The target is a nuclear transport factor 2 family protein from Actinomycetes.

Target sequence: MIRKSLAIAALAGLAVVPGTAHADISPAESAARAYIAALLSHNAANVPFAPDAHRVENGVPTGFSAADLRFQLEFGPQYRIITAIHDLTVTANGTHVDAHYWLDTGLFGVKLKTAEVTESFEVPGGLIKEIDATFV

Starting nanobody, numbered sequentially along the chain: EVQLVESGGGLVQPGGSLTLSCAASGFTVSGKTMAWYRQAPGKKRELVAGIHFDGIKDYMDSVKGRFTISRDNAKNSVYLQMNSLRAEDTAVYYCATDVDIGGEFIEVWGQGTLVTVSS

Structure prediction before any mutation:
């Protein structure tokens, strides 16, 4: 039986563009914003990852493929405690996107910690291939 | 060639059970993050269950306690046991992973298997 994968990620990337928007949001910016939104929603199924997407956090590799990153975003306990994202700025330059934001965390209605995040994305062809995050 | 083939879907009454199978060829399921997704008509695709490359399993909240993912390396297959099925579980179910084939990294998806939960 021959069957090859189809780039479902590519279809998801294409679906991000129509009807969303604002004339000035590039596919790269839209993809990065989808990733950041998934930190709160924990719905990673439609984040437009390249199949070989990888992530480094504070200099440490923490994500190794689209399937791995989606599993982590969807199920990872470190994302389940995020309660808010605020003061988000997103700046795209071609396929490169820089984001800066603050993450609030909490459990049982009690605020725990706020983290400052500086994050960059490489988004060739509208699919997130590299993520580099620094946070304190 | 690389392929995932789902099977085991069908028509079932609420409260019933089904076992979905996902057989891989052209690569091994061992050491990969494997996932089951579903998509109902007119709805966004959602991740239902996953088994991580380190063996940790997890599930979307609405199926926890009812669905179980498993991997059988000898049969090169992944399974989704679905118990206590509800009407909202009606969807096409897909299994998926990422593989590196000859230096090309690709997503591999099966064709899907339909689960209909209806009285």
């Amino acid at each position: 039986m021959i069957r090859k994968s189809l780039a479902i990620a590519a279809l998801a990337g294409l679906a991000v563009v129509p009807g969303t928007a604002h004339a000035d949001i590039s596919p790269a910016e839209s993809a990065a914003r989808a990733y950041i939104a998934a930190l709160l929603s924990h719905n990673a199924a439609n984040v437009p990852f390249a199949p070989d997407a990888h992530r480094v956090e504070n200099g440490v590799p923490t994500g190794f493929s689209a399937a791995d990153l989606r599993f982590q975003l969807e199920f990872g306990p470190q994302y389940r405690i995020i309660t808010a994202i605020h003061d988000l700025t997103v700046t795209a330059n071609g396929t490169h996107v820089d984001a800066h934001y603050w993450l609030d965390t909490g459990l049982f209605g009690v605020k725990l910690k706020t983290a400052e995040v500086t994050e960059s994305f490489e988004v060739p062809g509208g699919l997130i291939k590299e993520i580099d995050a620094t946070f304190v | 060639e690389v392929q995932l083939v789902e099977s085991g879907g069908g028509l079932v009454q609420p409260g019933g059970s089904l076992t979905l199978s996902c057989a891989a060829s052209g690569f091994t399921v061992s050491g990969k993050t494997m996932a089951w997704y579903r998509q109902a008509p007119g709805k966004k695709r959602e991740l239902v269950a996953g088994i991580h490359f380190d063996g940790i399993k997890d599930y979307m909240d609405s199926v926890k306690g009812r669905f179980t993912i498993s991997r059988d390396n000898a049969k090169n297959s992944v399974y989704l046991q679905m118990n206590s099925l509800r009407a909202e579980d009606t969807a096409v179910y897909y299994c998926a992973t990422d593989v590196d084939i000859g230096g090309e990294f690709i997503e591999v998806w099966g064709q899907g298997t339909l689960v209909t939960v209806s009285s």

Every structure and effect described here is a computational prediction, not a measurement.

In the binder, Y59 of CDR2 grazes target F75, while D98 of CDR3 rests against target P51 and hydrogen-bonds to S65 and the backbone of A66 and A67. Does Y59→R/D98→S leave binding intact?

Result: No, it severely impairs predicted binding, and the starting design remains the reference, the one to beat. The candidate has no reliable pose. Losing the aspartate's hydrogen bonds is a plausible cause, but either mutation could be responsible.

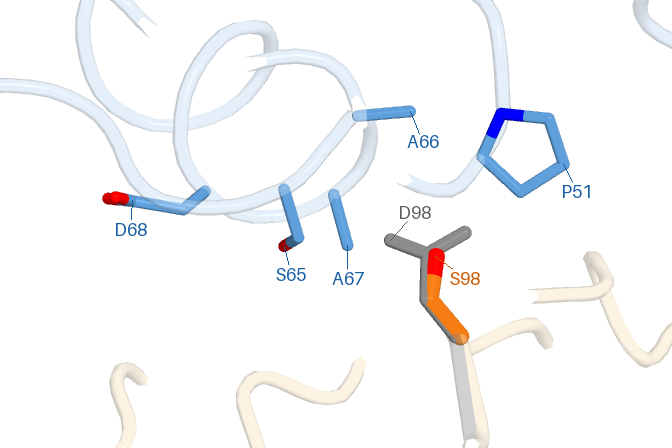
D98→S overlaid on the reference pose near target P51 and S65 to D68, with the old side chain gray, the new one orange and target residues blue. These views use one predicted model apiece and draw its polar contacts as dashes; the text follows the consensus of the predictions, so the two can differ.

Binder F105, in CDR3, lies against target loop residues P51, D52 and S65. Would an F105→M candidate bind better or worse than the reference?

Result: Far better, by prediction, and it becomes the reference. Methionine keeps the contacts with P51 and D52 and gives up S65. A slimmer, nonaromatic side chain probably fits this spot more easily than a rigid ring.

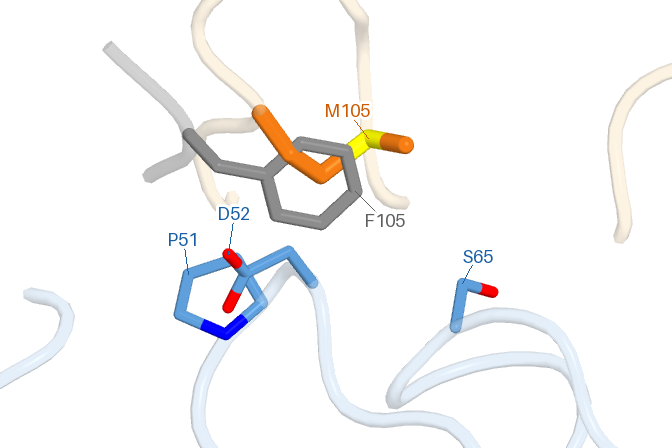
F105→M beside target P51, D52 and S65.

Binder D54, in CDR2, makes no lasting contact with the target. Compared with the reference, does D54→T improve binding?

Result: No, predicted binding declines steeply, and no dependable pose emerges. The contacts do not explain this. Aspartate often stabilizes tight turns, so it may shape the loop that presents binder H52 and F53 to the target.

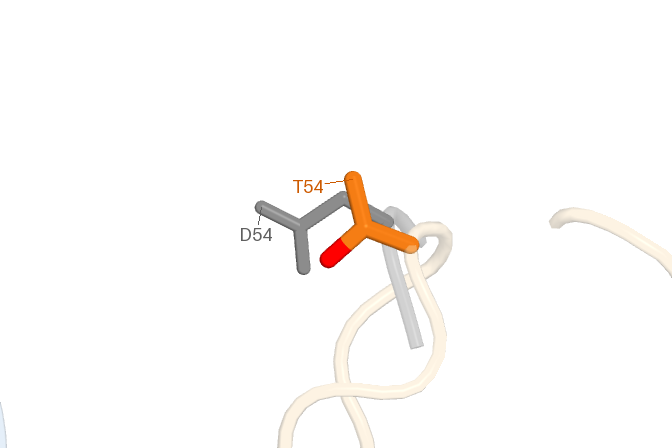
D54→T placed on the reference pose, with no target residue near enough to draw.

In the reference, binder D98 still hydrogen-bonds to target S65 and the backbone of A66 and A67. Should we prioritize D98→G when choosing binders to make?

Result: No, expected binding falls sharply, and the candidate cannot be placed with confidence. A66 and A67 begin a helix, where exposed backbone NH groups typically welcome a carboxylate. Glycine has no side chain to offer them, which likely accounts for the loss.

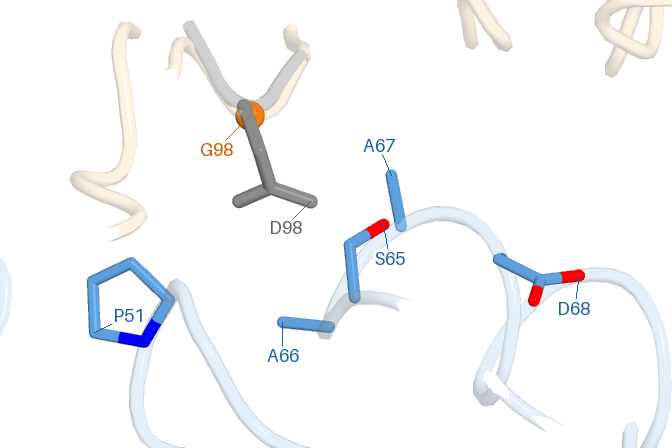
D98→G superimposed on the reference pose, facing target P51 and S65 to D68.

Binder M105 touches target P51 and D52, and its CDR3 neighbor E107 meets P51 and forms a salt bridge with target R70. What does M105→S/E107→W do to target engagement?

Result: Engagement is predicted to be much weaker, with no trustworthy pose. Serine offers less nonpolar surface, and tryptophan replaces the charge that pairs with R70 with a bulky ring. Either could hurt, and this candidate cannot separate them.

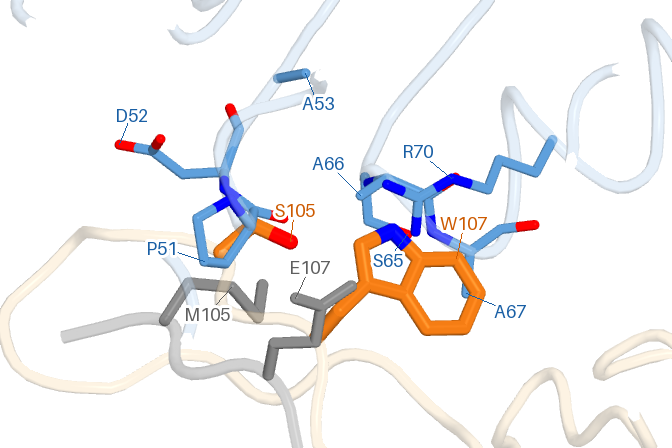
M105→S/E107→W laid onto the reference pose among target residues including P51, D52 and R70.

Binder D58, in CDR2, sits against F71 and F75, two aromatic residues on a target helix. Does binding hold up under D58→I?

Result: No, modelled binding is badly impaired, and the pose is uncertain. A hydrophobic residue might seem a natural partner for two phenylalanines, but branched isoleucine may not fit the available space.

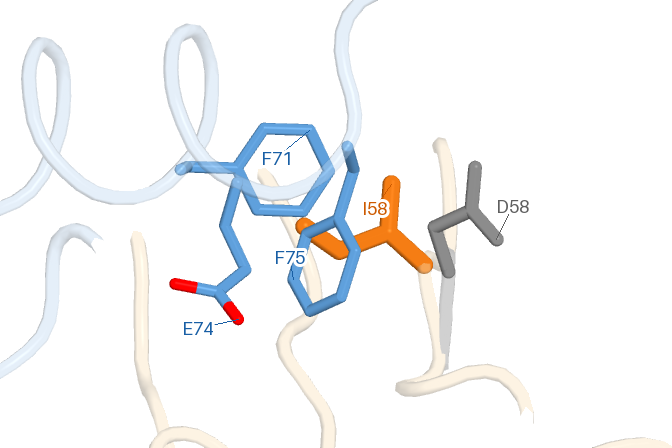
D58→I overlaid on the reference pose beside target F71, E74 and F75.

Binder F53, also in CDR2, leans on target F64 and D68. If we order F53→R, should we expect better or worse binding than the reference?

Result: Much worse, as computed binding drops and no convincing pose remains. Arginine could in principle pair with D68, but that apparently does not make up for losing the aromatic contact with F64.

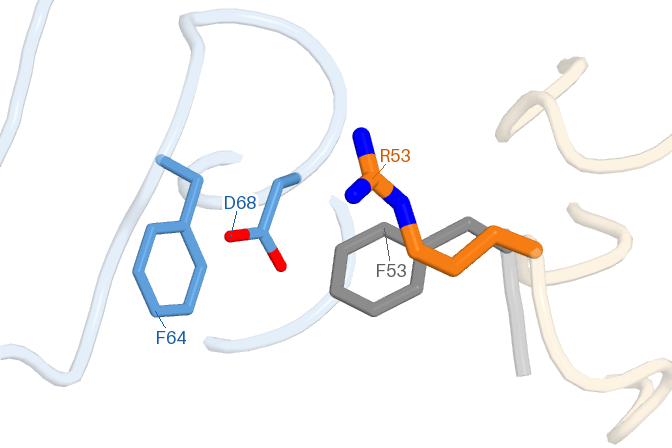
F53→R set on the reference pose next to target F64 and D68.

Return to binder D58 and its contacts with target F71 and F75. Does the D58→W version improve on the reference?

Result: No, predicted binding declines greatly, leaving no reliable pose. Tryptophan can stack with phenylalanines, yet it is much larger than aspartate. Together with the isoleucine result, this suggests that room is limited.

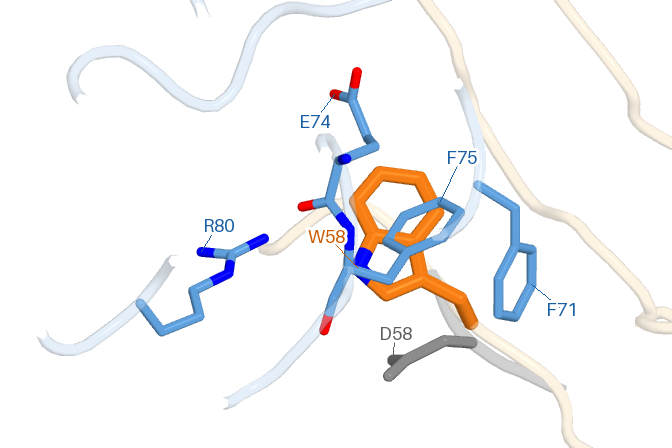
D58→W placed on the reference pose near target F71, E74, F75 and R80.

D98→S, now by itself, puts a hydroxyl where the binder's carboxylate bonds to target S65, A66 and A67. Does this candidate deserve priority?

Result: No, expected binding falls a long way, and its placement is uncertain. Serine can hydrogen-bond, but it is shorter and uncharged, and probably cannot reach the same partners. In this background the mutation is damaging without Y59→R.

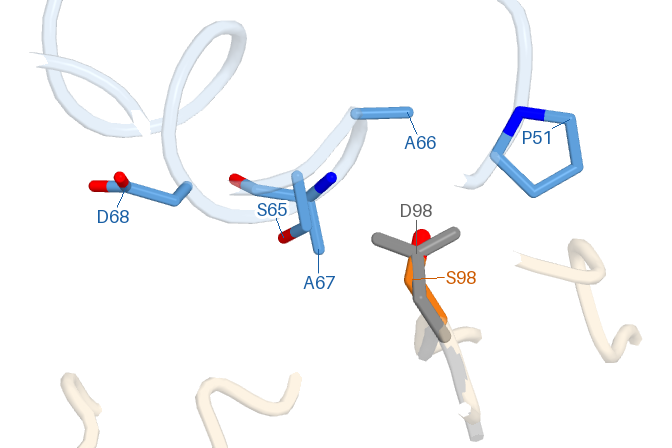
D98→S superimposed on the reference pose by target P51 and S65 to D68.

D58→Y places a phenol ring where the binder's aspartate meets target F71 and F75. What consequence would you predict for engagement?

Result: Probably far weaker engagement, with no dependable pose in the prediction. Tyrosine fares like isoleucine and tryptophan, which strengthens the inference that added bulk is unwelcome here.

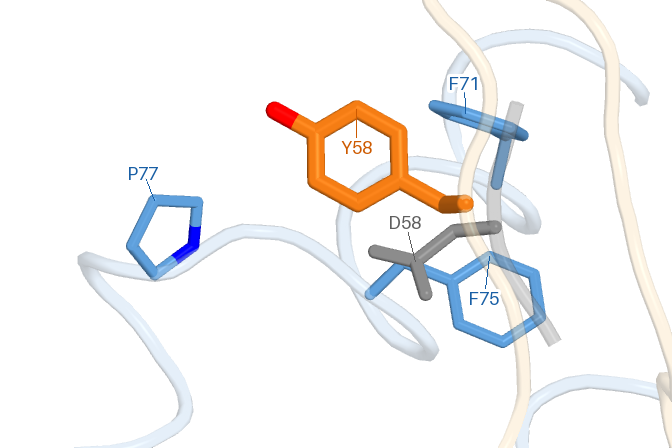
D58→Y with target F71, F75 and P77.

Next door, binder Y59 only brushes target F75. Does Y59→I preserve binding?

Result: No, predicted binding suffers heavily, and the candidate finds no convincing pose. So light a contact hardly explains the loss. The tyrosine may instead support the nanobody's own structure around CDR2.

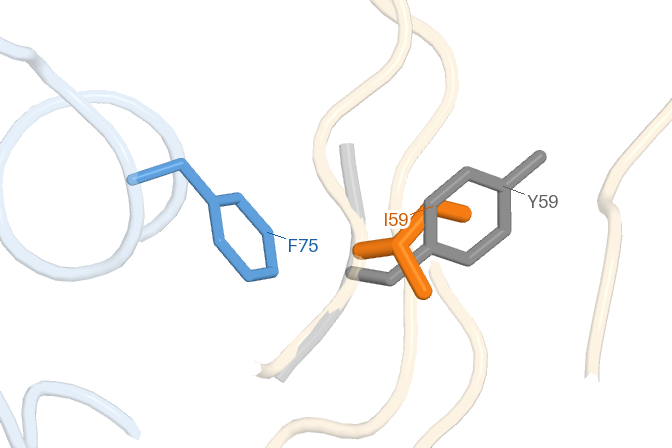
Y59→I laid onto the reference pose near target F75.

In CDR3, binder M105 rests on target P51 and D52, while I106 just skims P51. Is M105→F/I106→V a better or worse binder to order than the reference?

Result: Far worse in the prediction, and the pose shifts. F105 touches P51, D52 and once more S65, while V106 still skims P51. The earlier gain from F105→M makes the returning ring the likelier cause, although I106→V may contribute. Touching more of the target need not mean fitting it better.

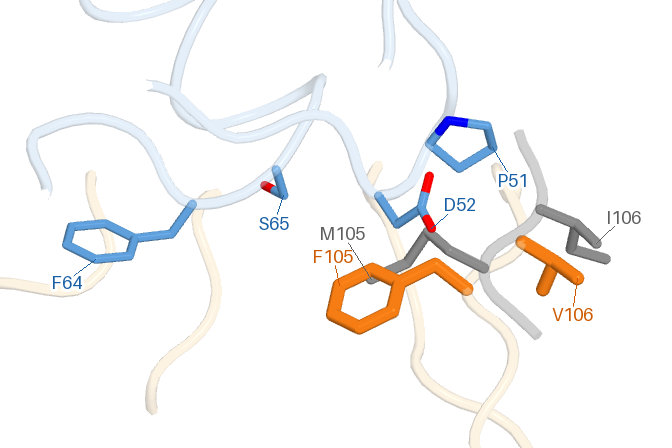
M105→F/I106→V alongside target P51, D52, F64 and S65.

M105→V shortens the binder side chain that lies against target P51 and D52. Is binding improved over the reference?

Result: No, computed binding is on a par, and the reference keeps methionine. Valine touches the same two residues. This suggests that a modest nonpolar side chain suffices, with no special need for methionine's sulfur or length.

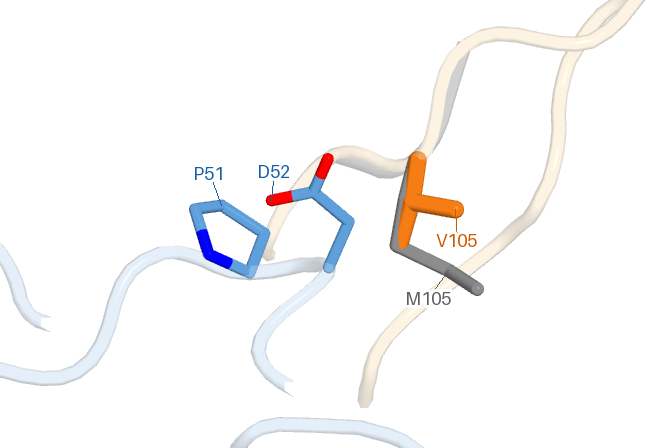
M105→V against target P51 and D52.

Binder T33, in CDR1, nestles against A67, D68 and F71 of the target helix. Should T33→I move up our list of binders to make?

Result: No, predicted binding falls drastically, with no pose to rely on. Isoleucine keeps threonine's branching but trades the hydroxyl for a larger nonpolar group. It may crowd the helix or sit poorly beside charged D68.

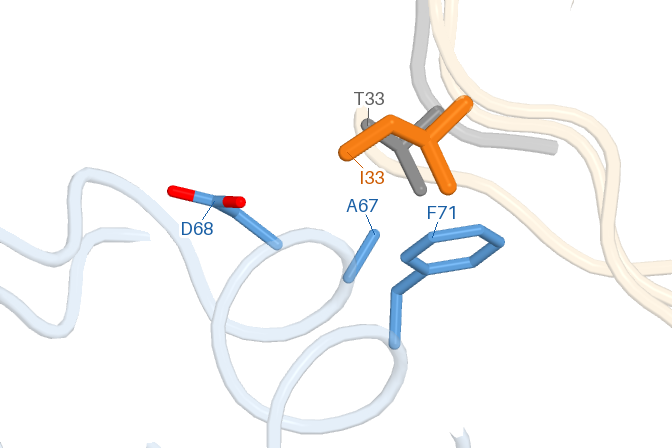
T33→I facing target A67, D68 and F71.

Binder D58 lies against target F71 and F75, whereas G102, in CDR3, has no persistent target contact. What do you expect D58→G/G102→D to do to engagement?

Result: Engagement is predicted to be stronger, and this candidate becomes the reference. G58 only grazes the two phenylalanines, and D102 makes no lasting contact. Removing the side chain at 58 may ease crowding, which would fit the losses with larger residues there. An indirect effect of D102 is also possible, and neither mutation is tested alone.

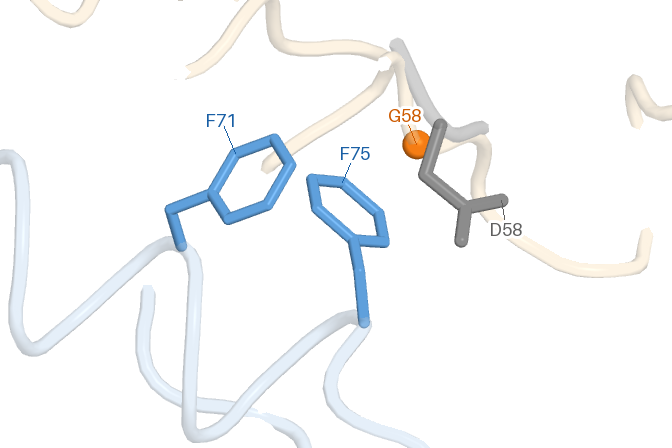
D58→G beside target F71 and F75.

Which design ranks highest overall? It is this last reference, carrying D58→G/G102→D/F105→M. It is predicted to bind far better than the start, and its interface is modelled with confidence.

Final sequence: EVQLVESGGGLVQPGGSLTLSCAASGFTVSGKTMAWYRQAPGKKRELVAGIHFDGIKGYMDSVKGRFTISRDNAKNSVYLQMNSLRAEDTAVYYCATDVDIDGEMIEVWGQGTLVTVSS

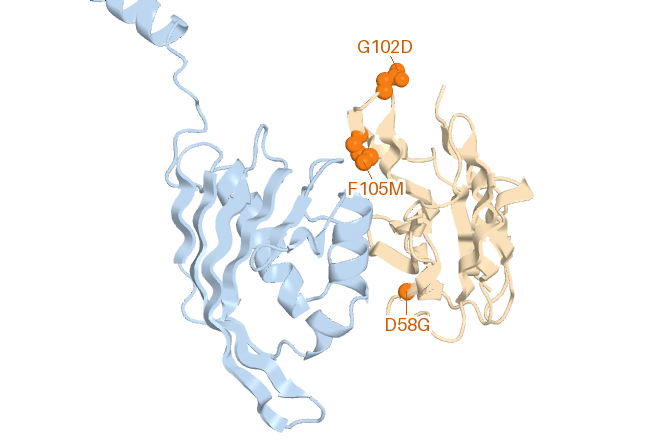
The final complex, with the target pale blue, the binder pale orange and the side chains that differ from the start as orange spheres.

So what does this target want from a binder? The predictions favor aspartate at binder position 98, bonding to target S65 and the backbone of A66 and A67. They also favor small, polar T33 against the helix, aromatic F53 against target F64, and methionine or valine at 105 against target P51 and D52. Position 58 does best kept small, with glycine favored when accompanied by D102.

The modelled interface also rests on residues never varied alone. Binder E107 and D61 form salt bridges with target R70 and R80, respectively, and binder H52 hydrogen-bonds to target D68. In the binder's framework, Y37 touches target A45, R45 hydrogen-bonds to target A45 and N46, and L47 lies against target R70, E74 and F75.

The predictions argue against bulky residues at binder position 58, phenylalanine at 105, arginine at 53, isoleucine at 33, shortening D98, and the pair M105→S/E107→W. They also favor keeping D54 and Y59, where the replacements tried are costly despite little or no contact with the target.